Nanobody substitutions against a carrier domain-containing protein

The target is a carrier domain-containing protein from Candidatus Kaiserbacteria, or possibly one domain of it.

Target sequence: MKKTIQQKVLDIIRDLSRSEKKLDDHTLLSVKYLDEGIIDSFTLVEMIATLEQRFGIKFSAGELTSQTFRTLAGVITIVEKNLAEQKK

Starting nanobody, numbered sequentially rather than by an antibody scheme: QVQLVESGGGLVQAGGSLRLSCAASGYTFDLDVMGWYRQAPGKERELVAGIDLEKDSTYYADSVKGRFTISRDNAKNTVYLQMNSLKPEDTAVYYCAAVRLYPGTQLYWGQGTQVTVSS

Predicted starting complex, target first:
Amino acid sequence: MKKTIQQKVLDIIRDLSRSEKKLDDHTLLSVKYLDEGIIDSFTLVEMIATLEQRFGIKFSAGELTSQTFRTLAGVITIVEKNLAEQKK
Amino acid sequence: QVQLVESGGGLVQAGGSLRLSCAASGYTFDLDVMGWYRQAPGKERELVAGIDLEKDSTYYADSVKGRFTISRDNAKNTVYLQMNSLKPEDTAVYYCAAVRLYPGTQLYWGQGTQVTVSS
């Protein structure tokens, strides 16, 4: 069975998160994960590195600083964009 | 910009100790977090230990609790990782990272320092 990019990202986040909050997928995608404590500042670095390794991508400085990067839905959009740009 | 330089890696026998240093230079005034991450061959990079530079709070991965200690020297913008009771499974390239969270995420990595623990 093949997981979607969204499922892969959510699985990574749930594995890395030390939060006791139990959010459904819809809510988890939409919240600002740093503000809600889903990912803390220590884990953010690990999250970025894990996403880059698992998807074979490199986030640009502009992507990391963007407001889009502040939600998991936004992160997924950036991952999808990066993967589409690798189609060569 | 921020530059990070790691030092202190090397070859050590199991049970031994090493102390890693990470010196930060450039615009370091408002960094939020510094930490140590490691990557063994064929494995993903993992968080080992971190320090929140404002709150002075620390984090350790379960695999290193009680053996590793993170500390800092604000006067030198330097973070240390004291590694005791080293095991072969601690063998990895150890990376220093620094993060500025606001207004947007700025992530800086060092070049890494090799730690090899022989049995």

All structures and outcomes here come from computational predictions of the binding interface, not from measurements.

The first mutant, L101R+P103K+G104T, alters CDR3 of the starting design, which serves as the initial reference. The backbone of Leu101 hydrogen-bonds to target Arg70, while Pro103 and Gly104 graze the surface around it. The mutant underperforms heavily in silico and cannot be placed reliably on the target. Two new positive charges near target Arg70 may be repelled, though no single substitution can be blamed.

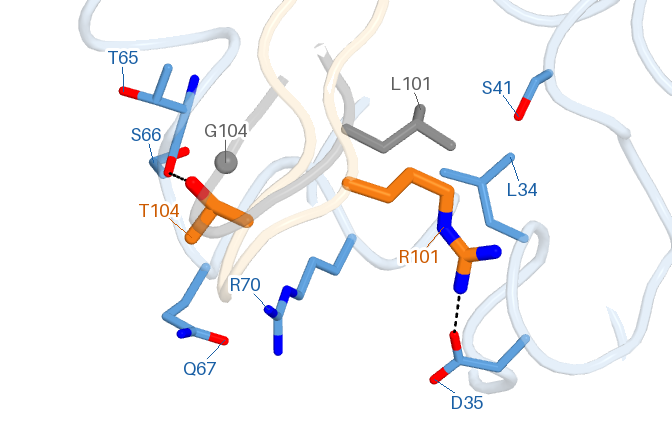
L101R and G104T near target Leu34, Asp35, Thr65 and Arg70, with old side chains in gray, new ones in orange and target residues in blue. Throughout, dashed lines are the polar contacts of just the one model drawn; the description keeps to bonds found in a majority of the models.

V99L lengthens a CDR3 side chain that only just reaches target Val45. The substitution is computed to be favorable, and this mutant becomes the reference. Leu99 rests against target Ser41, Leu44 and Val45, so its extra carbon probably helps cover a largely nonpolar stretch of helix that valine leaves open.

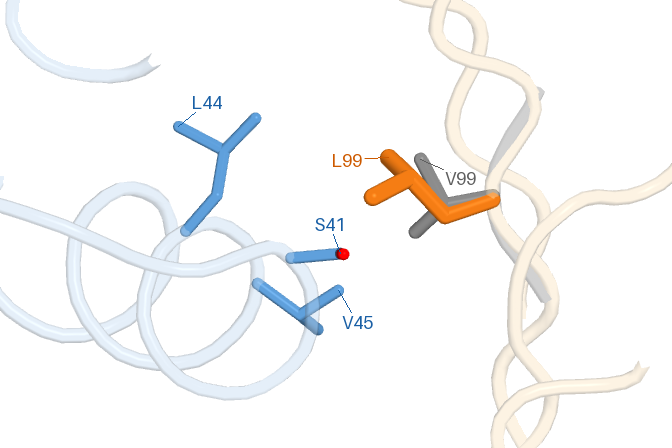
V99L beside target Ser41, Leu44 and Val45.

V33M+S57I+Q106S changes one residue in each CDR. Val33 lies against target Ser41 and Phe42, while Ser57 brushes target Phe42 and Gln106 brushes target Thr65. The mutant outperforms the reference in silico, and all three substitutions carry forward. Met33 keeps both contacts and adds target Val45, whereas Ile57 and Ser106 stay peripheral. Methionine's longer reach plausibly outweighs a lost hydrogen bond from the binder's Lys43 backbone to target Gln53, but it is not tested alone.

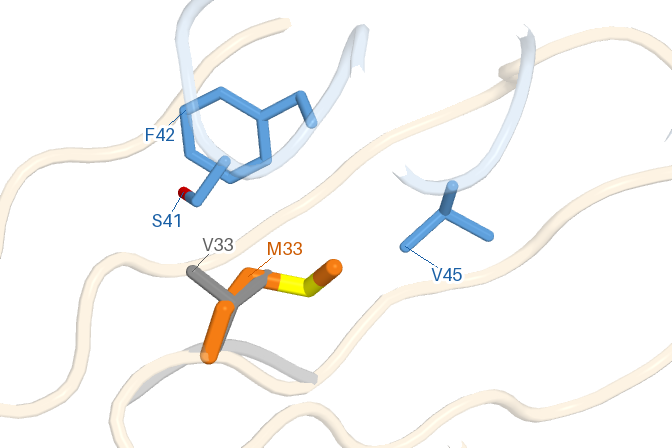
V33M beside target Ser41, Phe42 and Val45.

T105L replaces a CDR3 threonine that leans on target Leu64 and shares a backbone-to-backbone hydrogen bond with it. The computed outcome is about neutral, so the reference stands. Leu105 contacts target Leu44 as well as Leu64, but the hydrogen bond disappears and the binder's Leu99 loses touch with Leu44. Gains and losses appear to cancel.

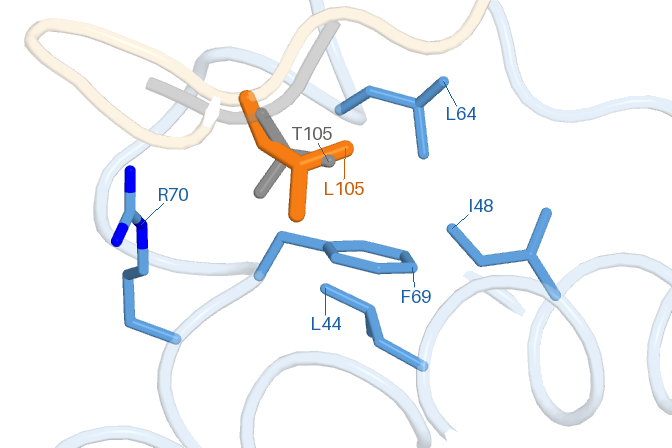
T105L among target Leu44, Ile48, Leu64 and Phe69.

G50I adds a side chain in CDR2, where glycine makes faint contact with target Phe42. It is computed to be strongly unfavorable. No dependable binding arrangement emerges, possibly because the target's aromatic ring needs the space that glycine leaves empty.

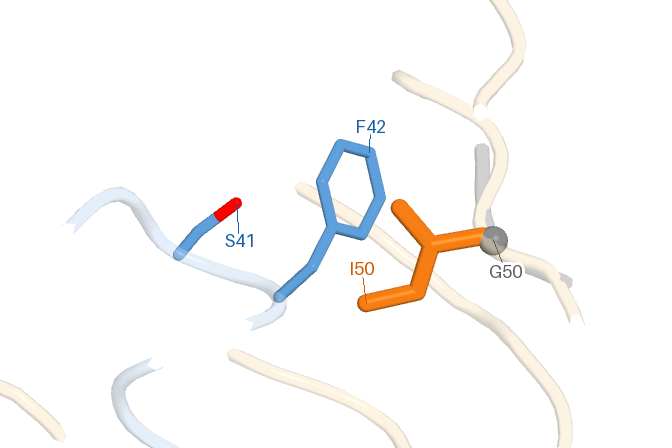
G50I overlaid on the reference pose, with target Ser41 and Phe42.

L99G+Y102T+P103V returns to CDR3, where Leu99 covers target Ser41, Leu44 and Val45, Tyr102 skims target Asp35 and Arg70, and the Pro103 backbone bonds to that arginine. In silico, the mutant underperforms by a wide margin. Thr102 takes over the bond, but Gly99 and Val103 hold no lasting contact. Despite some new contacts along the loop, the binder's Met33 loses target Ser41 and its Tyr59 loses target Arg18. Removing the leucine is a likely contributor, given its earlier benefit.

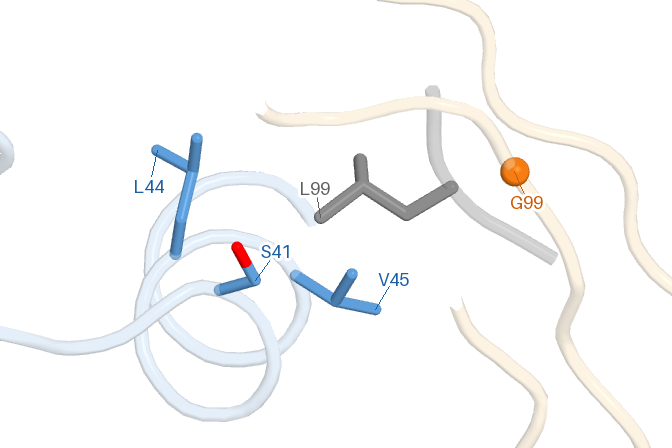
L99G beside target Ser41, Leu44 and Val45.

L53F+P103G changes Leu53 in CDR2, which has no consistent target contact, and Pro103, whose backbone bonds to target Arg70. The pair is computed to be favorable and joins the reference. Phe53 stays off the target, Gly103 grazes target Thr65, and binder positions 101 and 103 both lose their bonds to Arg70. However, the binder's Asp52 now hydrogen-bonds to target Ser41 and touches Phe42, and its Lys43 backbone regains target Gln53. The benefit seems indirect, perhaps from resettled loops, and cannot be assigned to either substitution.

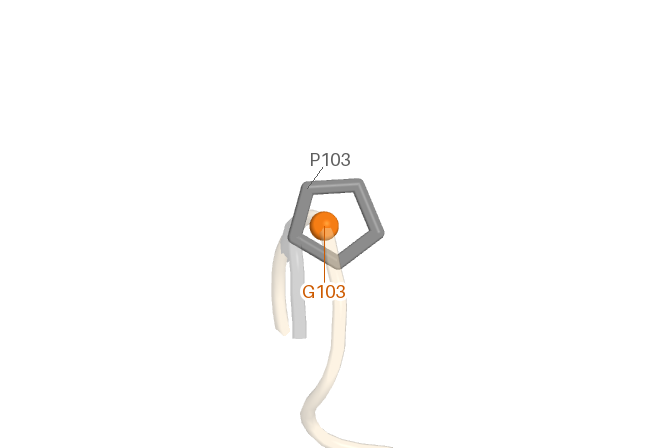
P103G, with no target residue near enough to be drawn.

G50V+L101F enlarges both Gly50, at the edge of target Phe42, and Leu101, which now rests on target Leu34. This mutant greatly underperforms in silico, and its position on the target is uncertain. The resemblance to G50I suggests crowding by the branched valine, leaving the effect of Phe101 unknown.

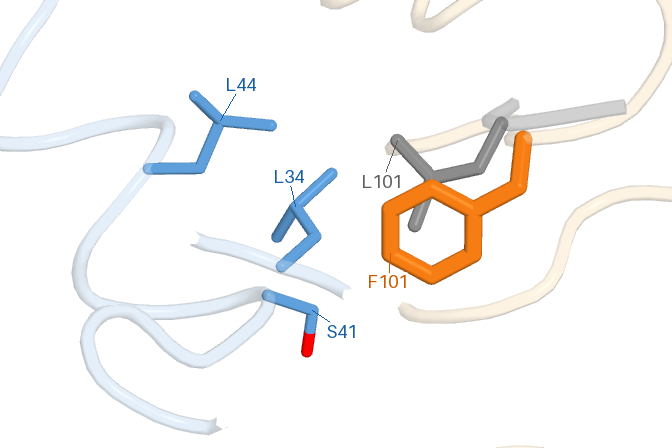
L101F overlaid on the reference pose, with target Leu34, Ser41 and Leu44.

I57Y+G104Y puts tyrosines at two lightly engaged positions, Ile57 by target Phe42 and Gly104 by target Leu64 and Thr65. The combination is computed to be highly unfavorable. The rings settle against Phe42 and Thr65, respectively, but backbone hydrogen bonds from the binder's Thr105 to target Leu64 and from its Lys43 to target Gln53 are lost. Accommodating the added bulk may pull the binder out of its earlier fit.

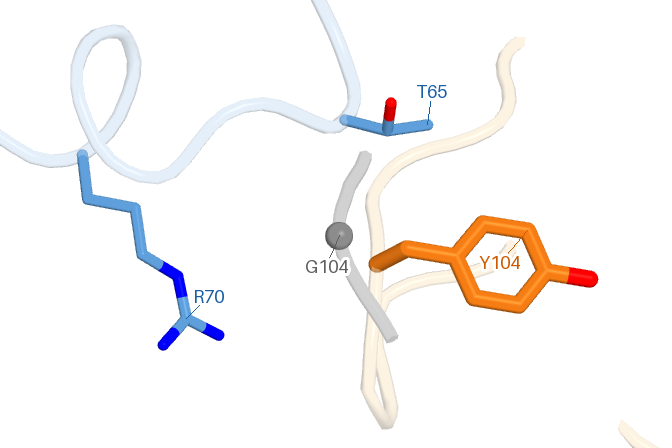
G104Y near target Thr65 and Arg70.

M33H replaces the CDR1 methionine that spans target Ser41, Phe42 and Val45. It underperforms sharply in silico. His33 still touches the first two and hydrogen-bonds to Ser41, but no longer reaches Val45. The binder's Asp52 also loses its bond to Ser41, and its Leu99 loses target Leu44. A flexible nonpolar chain appears to suit this site better than a rigid polar ring.

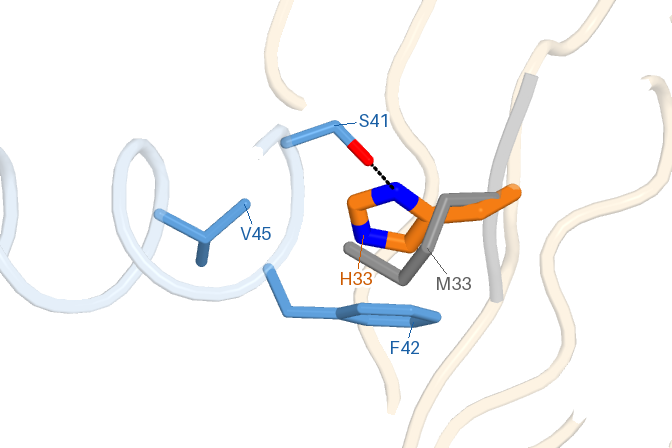
M33H beside target Ser41, Phe42 and Val45.

I57G+L99V+T105Q alters Ile57 on the fringe of target Phe42, Leu99 on target Ser41, Leu44 and Val45, and Thr105 on target Leu64. The computed effect is very unfavorable. Gly57 drops out of contact, Val99 scarcely reaches the helix, and the binder's Met33 and Asp52 lose contacts there too. Gln105 trades Leu64 for a hydrogen bond to target Tyr33 and contact with Leu34 and Leu44. Undoing V99L probably explains part of the decline.

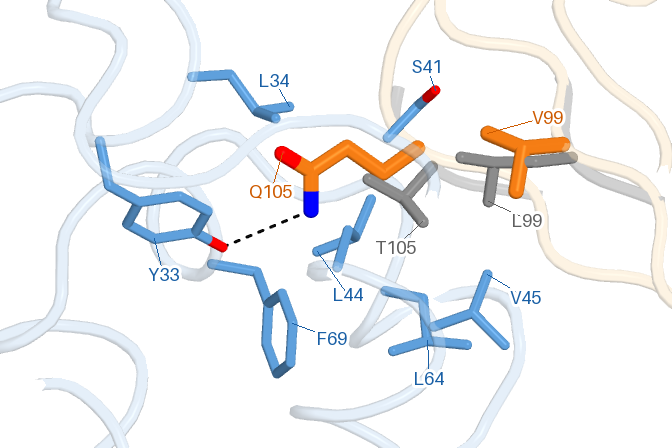
T105Q and L99V among target Tyr33, Leu34, Leu44, Val45 and Leu64.

Y59V shortens a CDR2 tyrosine that lies against target Arg18 and Phe42 and hydrogen-bonds to the arginine. The mutant roughly matches the reference in silico and is not carried forward. Val59 retains only Phe42, suggesting that the contact with the target's Arg18 loop contributes little.

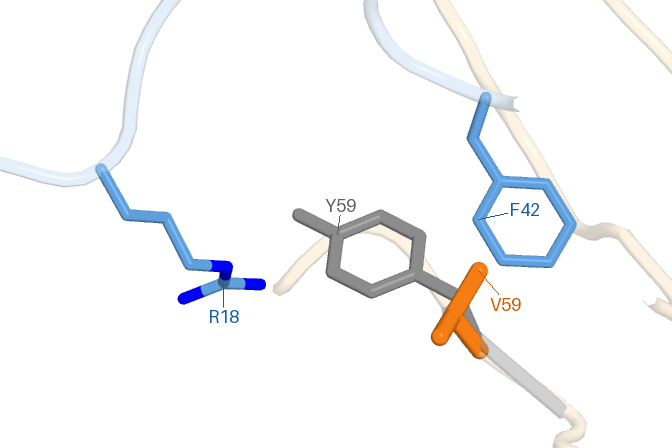
Y59V near target Arg18 and Phe42.

D52M+L99I changes Asp52, which bonds to target Ser41 and touches Phe42, together with Leu99 on the same target helix. It is computed to be strongly unfavorable, with no trustworthy placement. Methionine cannot reproduce aspartate's hydrogen bond, and isoleucine branches closer to the backbone than leucine, so either could spoil the fit.

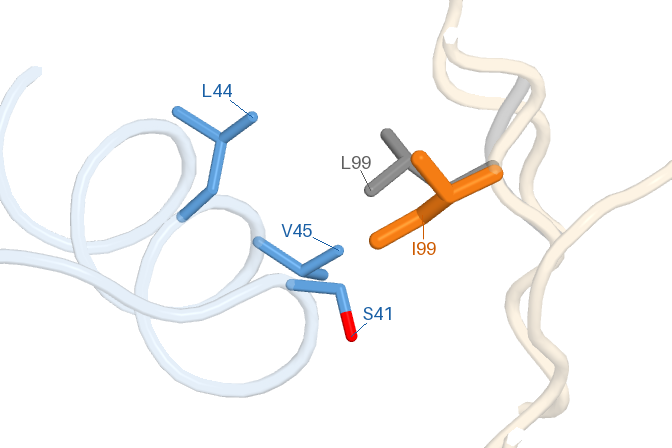
L99I overlaid on the reference pose, with target Ser41, Leu44 and Val45.

G50D introduces an acid where glycine skirts target Phe42. The mutant underperforms severely in silico. The prediction settles on no reliable complex, and since nonpolar isoleucine behaves alike, lack of room is a simpler explanation than charge alone.

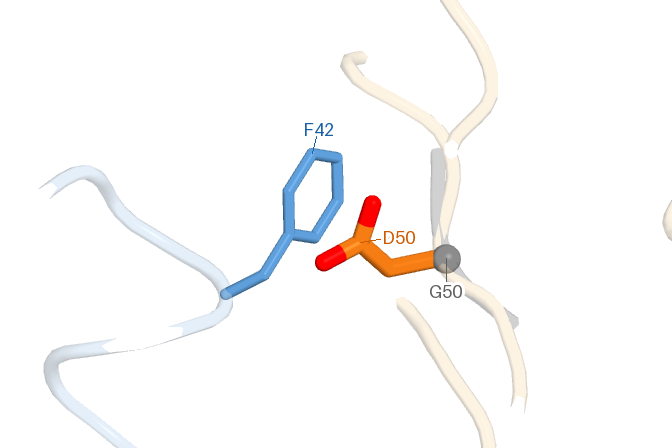
G50D overlaid on the reference pose, with target Phe42.

T105S removes a methyl group from the threonine that meets target Leu64 through both packing and a backbone hydrogen bond. The substitution is computed to be unfavorable. Ser105 preserves the bond but loses the packing, which suggests that nonpolar contact matters here in its own right.

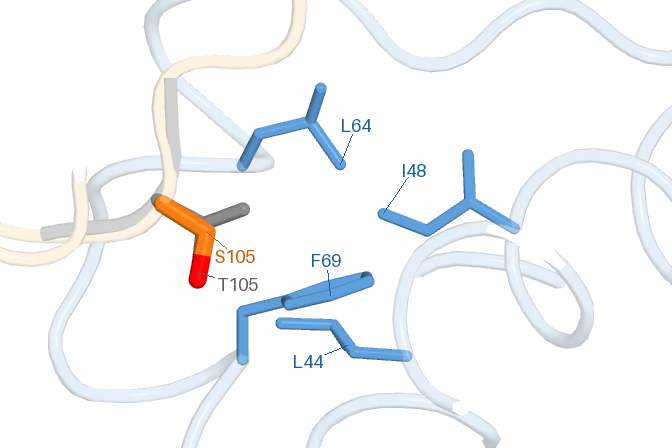
T105S among target Leu44, Ile48, Leu64 and Phe69.

G50S+L99S+G103S places serines at Gly50 by target Phe42, Leu99 on target Ser41, Leu44 and Val45, and Gly103 by target Thr65. It underperforms the reference by a large margin in silico. The binder shifts, with Ser50 and Ser99 both meeting Phe42 and Ser103 remaining marginal. New contacts form, but the binder's Met33 and Tyr37 lose target Val45. Added bulk at position 50 and lost nonpolar surface at 99 may both drive the movement.

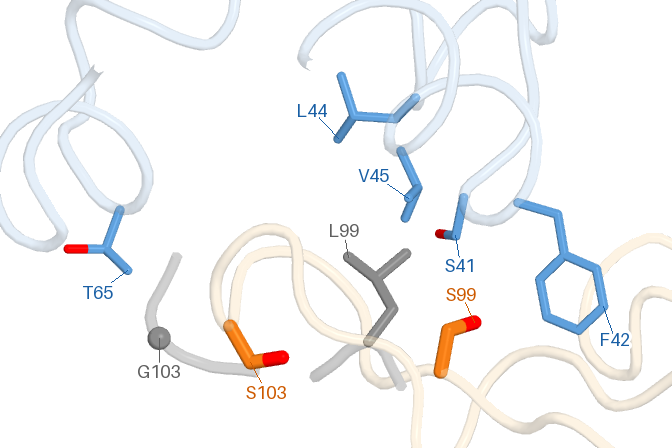
L99S and G103S with target Ser41, Phe42, Leu44, Val45 and Thr65.

G50E+A97T+L101Q changes Gly50 and Ala97, which lightly touch target Phe42 and Val45, respectively, and Leu101, which sits on target Leu34. The set is computed to be highly unfavorable. Thr97 stays marginal and Gln101 bonds to target Ser41, while Glu50 presses on target Phe42 close to the negatively charged Glu46. Binder framework residues Tyr37 and Leu47 lose their contacts with Phe42. Crowding and charge repulsion are plausible causes, although neither is isolated.

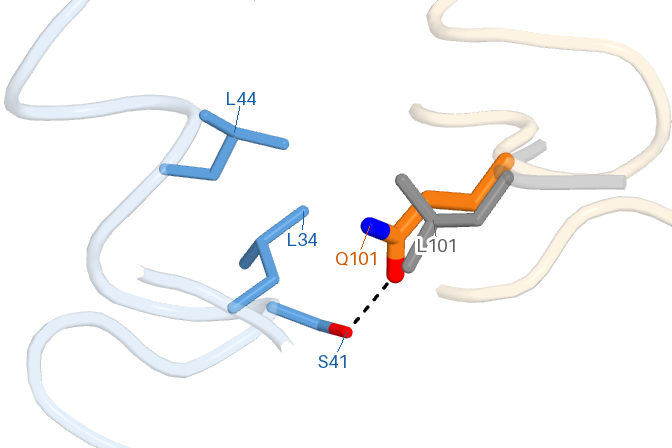
L101Q near target Leu34, Ser41 and Leu44.

I51G+G103D+G104T alters three residues with only glancing contacts: Ile51 at target Phe42, Gly103 at target Thr65, and Gly104 at target Leu64 and Thr65. In silico, this mutant underperforms heavily. Gly51 and Asp103 remain peripheral and Thr104 rests on Thr65, but the binder's Thr105 lets go of Leu64 and its Asp52 loses the bond to target Ser41. As in the mutant containing G104Y, replacing glycine may disturb the neighboring backbone.

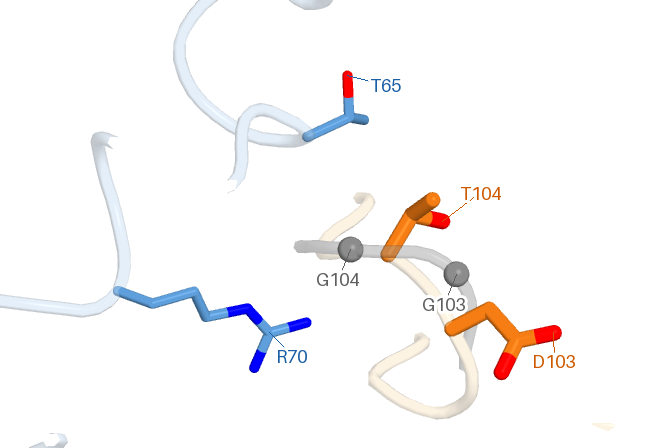
G104T and G103D near target Thr65 and Arg70.

E54V+T105I replaces Glu54 in CDR2, which makes no persistent target contact, and Thr105 on target Leu64. The pair is computed to be about neutral, leaving the reference unchanged. Val54 stays clear of the target, while Ile105 keeps both the backbone bond and the packing with Leu64 and adds target Leu44 and Phe69. The contacts do not explain why this brings no gain.

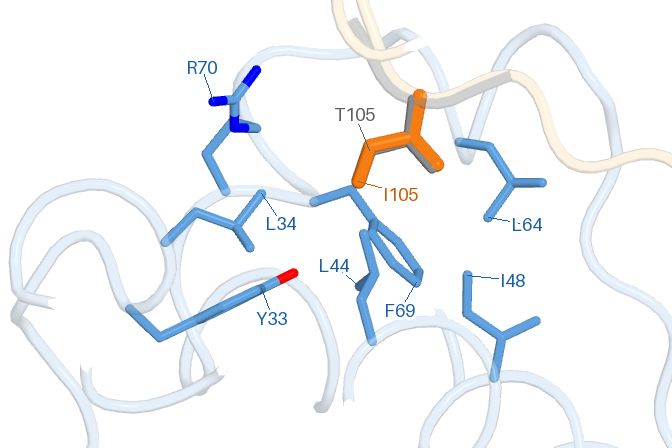
T105I among target Leu44, Ile48, Leu64 and Phe69.

The best design overall is the last reference, V33M+L53F+S57I+V99L+P103G+Q106S. It far outperforms the starting nanobody in silico, and its interface is predicted with confidence.

Final sequence: QVQLVESGGGLVQAGGSLRLSCAASGYTFDLDMMGWYRQAPGKERELVAGIDFEKDITYYADSVKGRFTISRDNAKNTVYLQMNSLKPEDTAVYYCAALRLYGGTSLYWGQGTQVTVSS

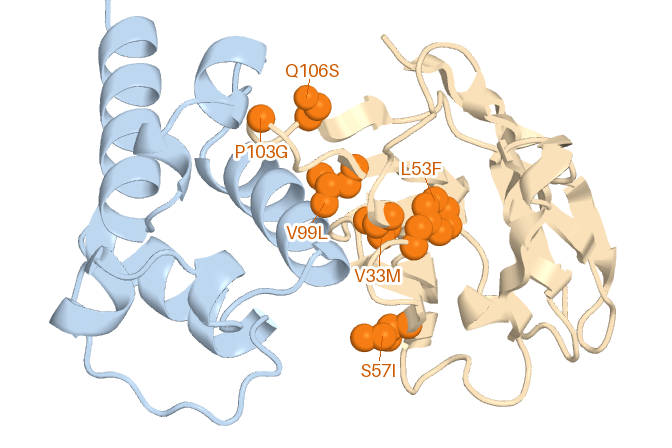
The final complex, with the target in pale blue, the binder in pale orange and side chains that differ from the start as orange spheres.

The predictions favor a binder that covers the target's helical patch of Ser41, Phe42, Leu44 and Val45 with nonpolar side chains of sufficient reach. Leucine at binder position 99 has the clearest support, and methionine is much preferred to histidine at 33. Beside them, Asp52 supplies a hydrogen bond to target Ser41. Position 105 favors some nonpolar bulk against target Leu64, with threonine, leucine and apparently isoleucine comparable, and serine poorer. Position 59 accepts valine as well as tyrosine.

Other binder contacts are never varied, so their preferences remain unknown. Tyr37, Leu47, Leu107 and Trp109 line the target helix from Phe42 to Ile48, Gln39 and the Lys43 backbone hydrogen-bond to target Gln53, and Glu44 forms a salt bridge with target Arg54.

The predictions also favor leaving room for target Phe42, since every mutant that replaces the binder's Gly50 underperforms greatly. They argue against shrinking Leu99 or replacing Gly104 as well, although the evidence at 104 comes only from combined substitutions. An added contact or hydrogen bond is not expected to improve binding when it displaces existing ones.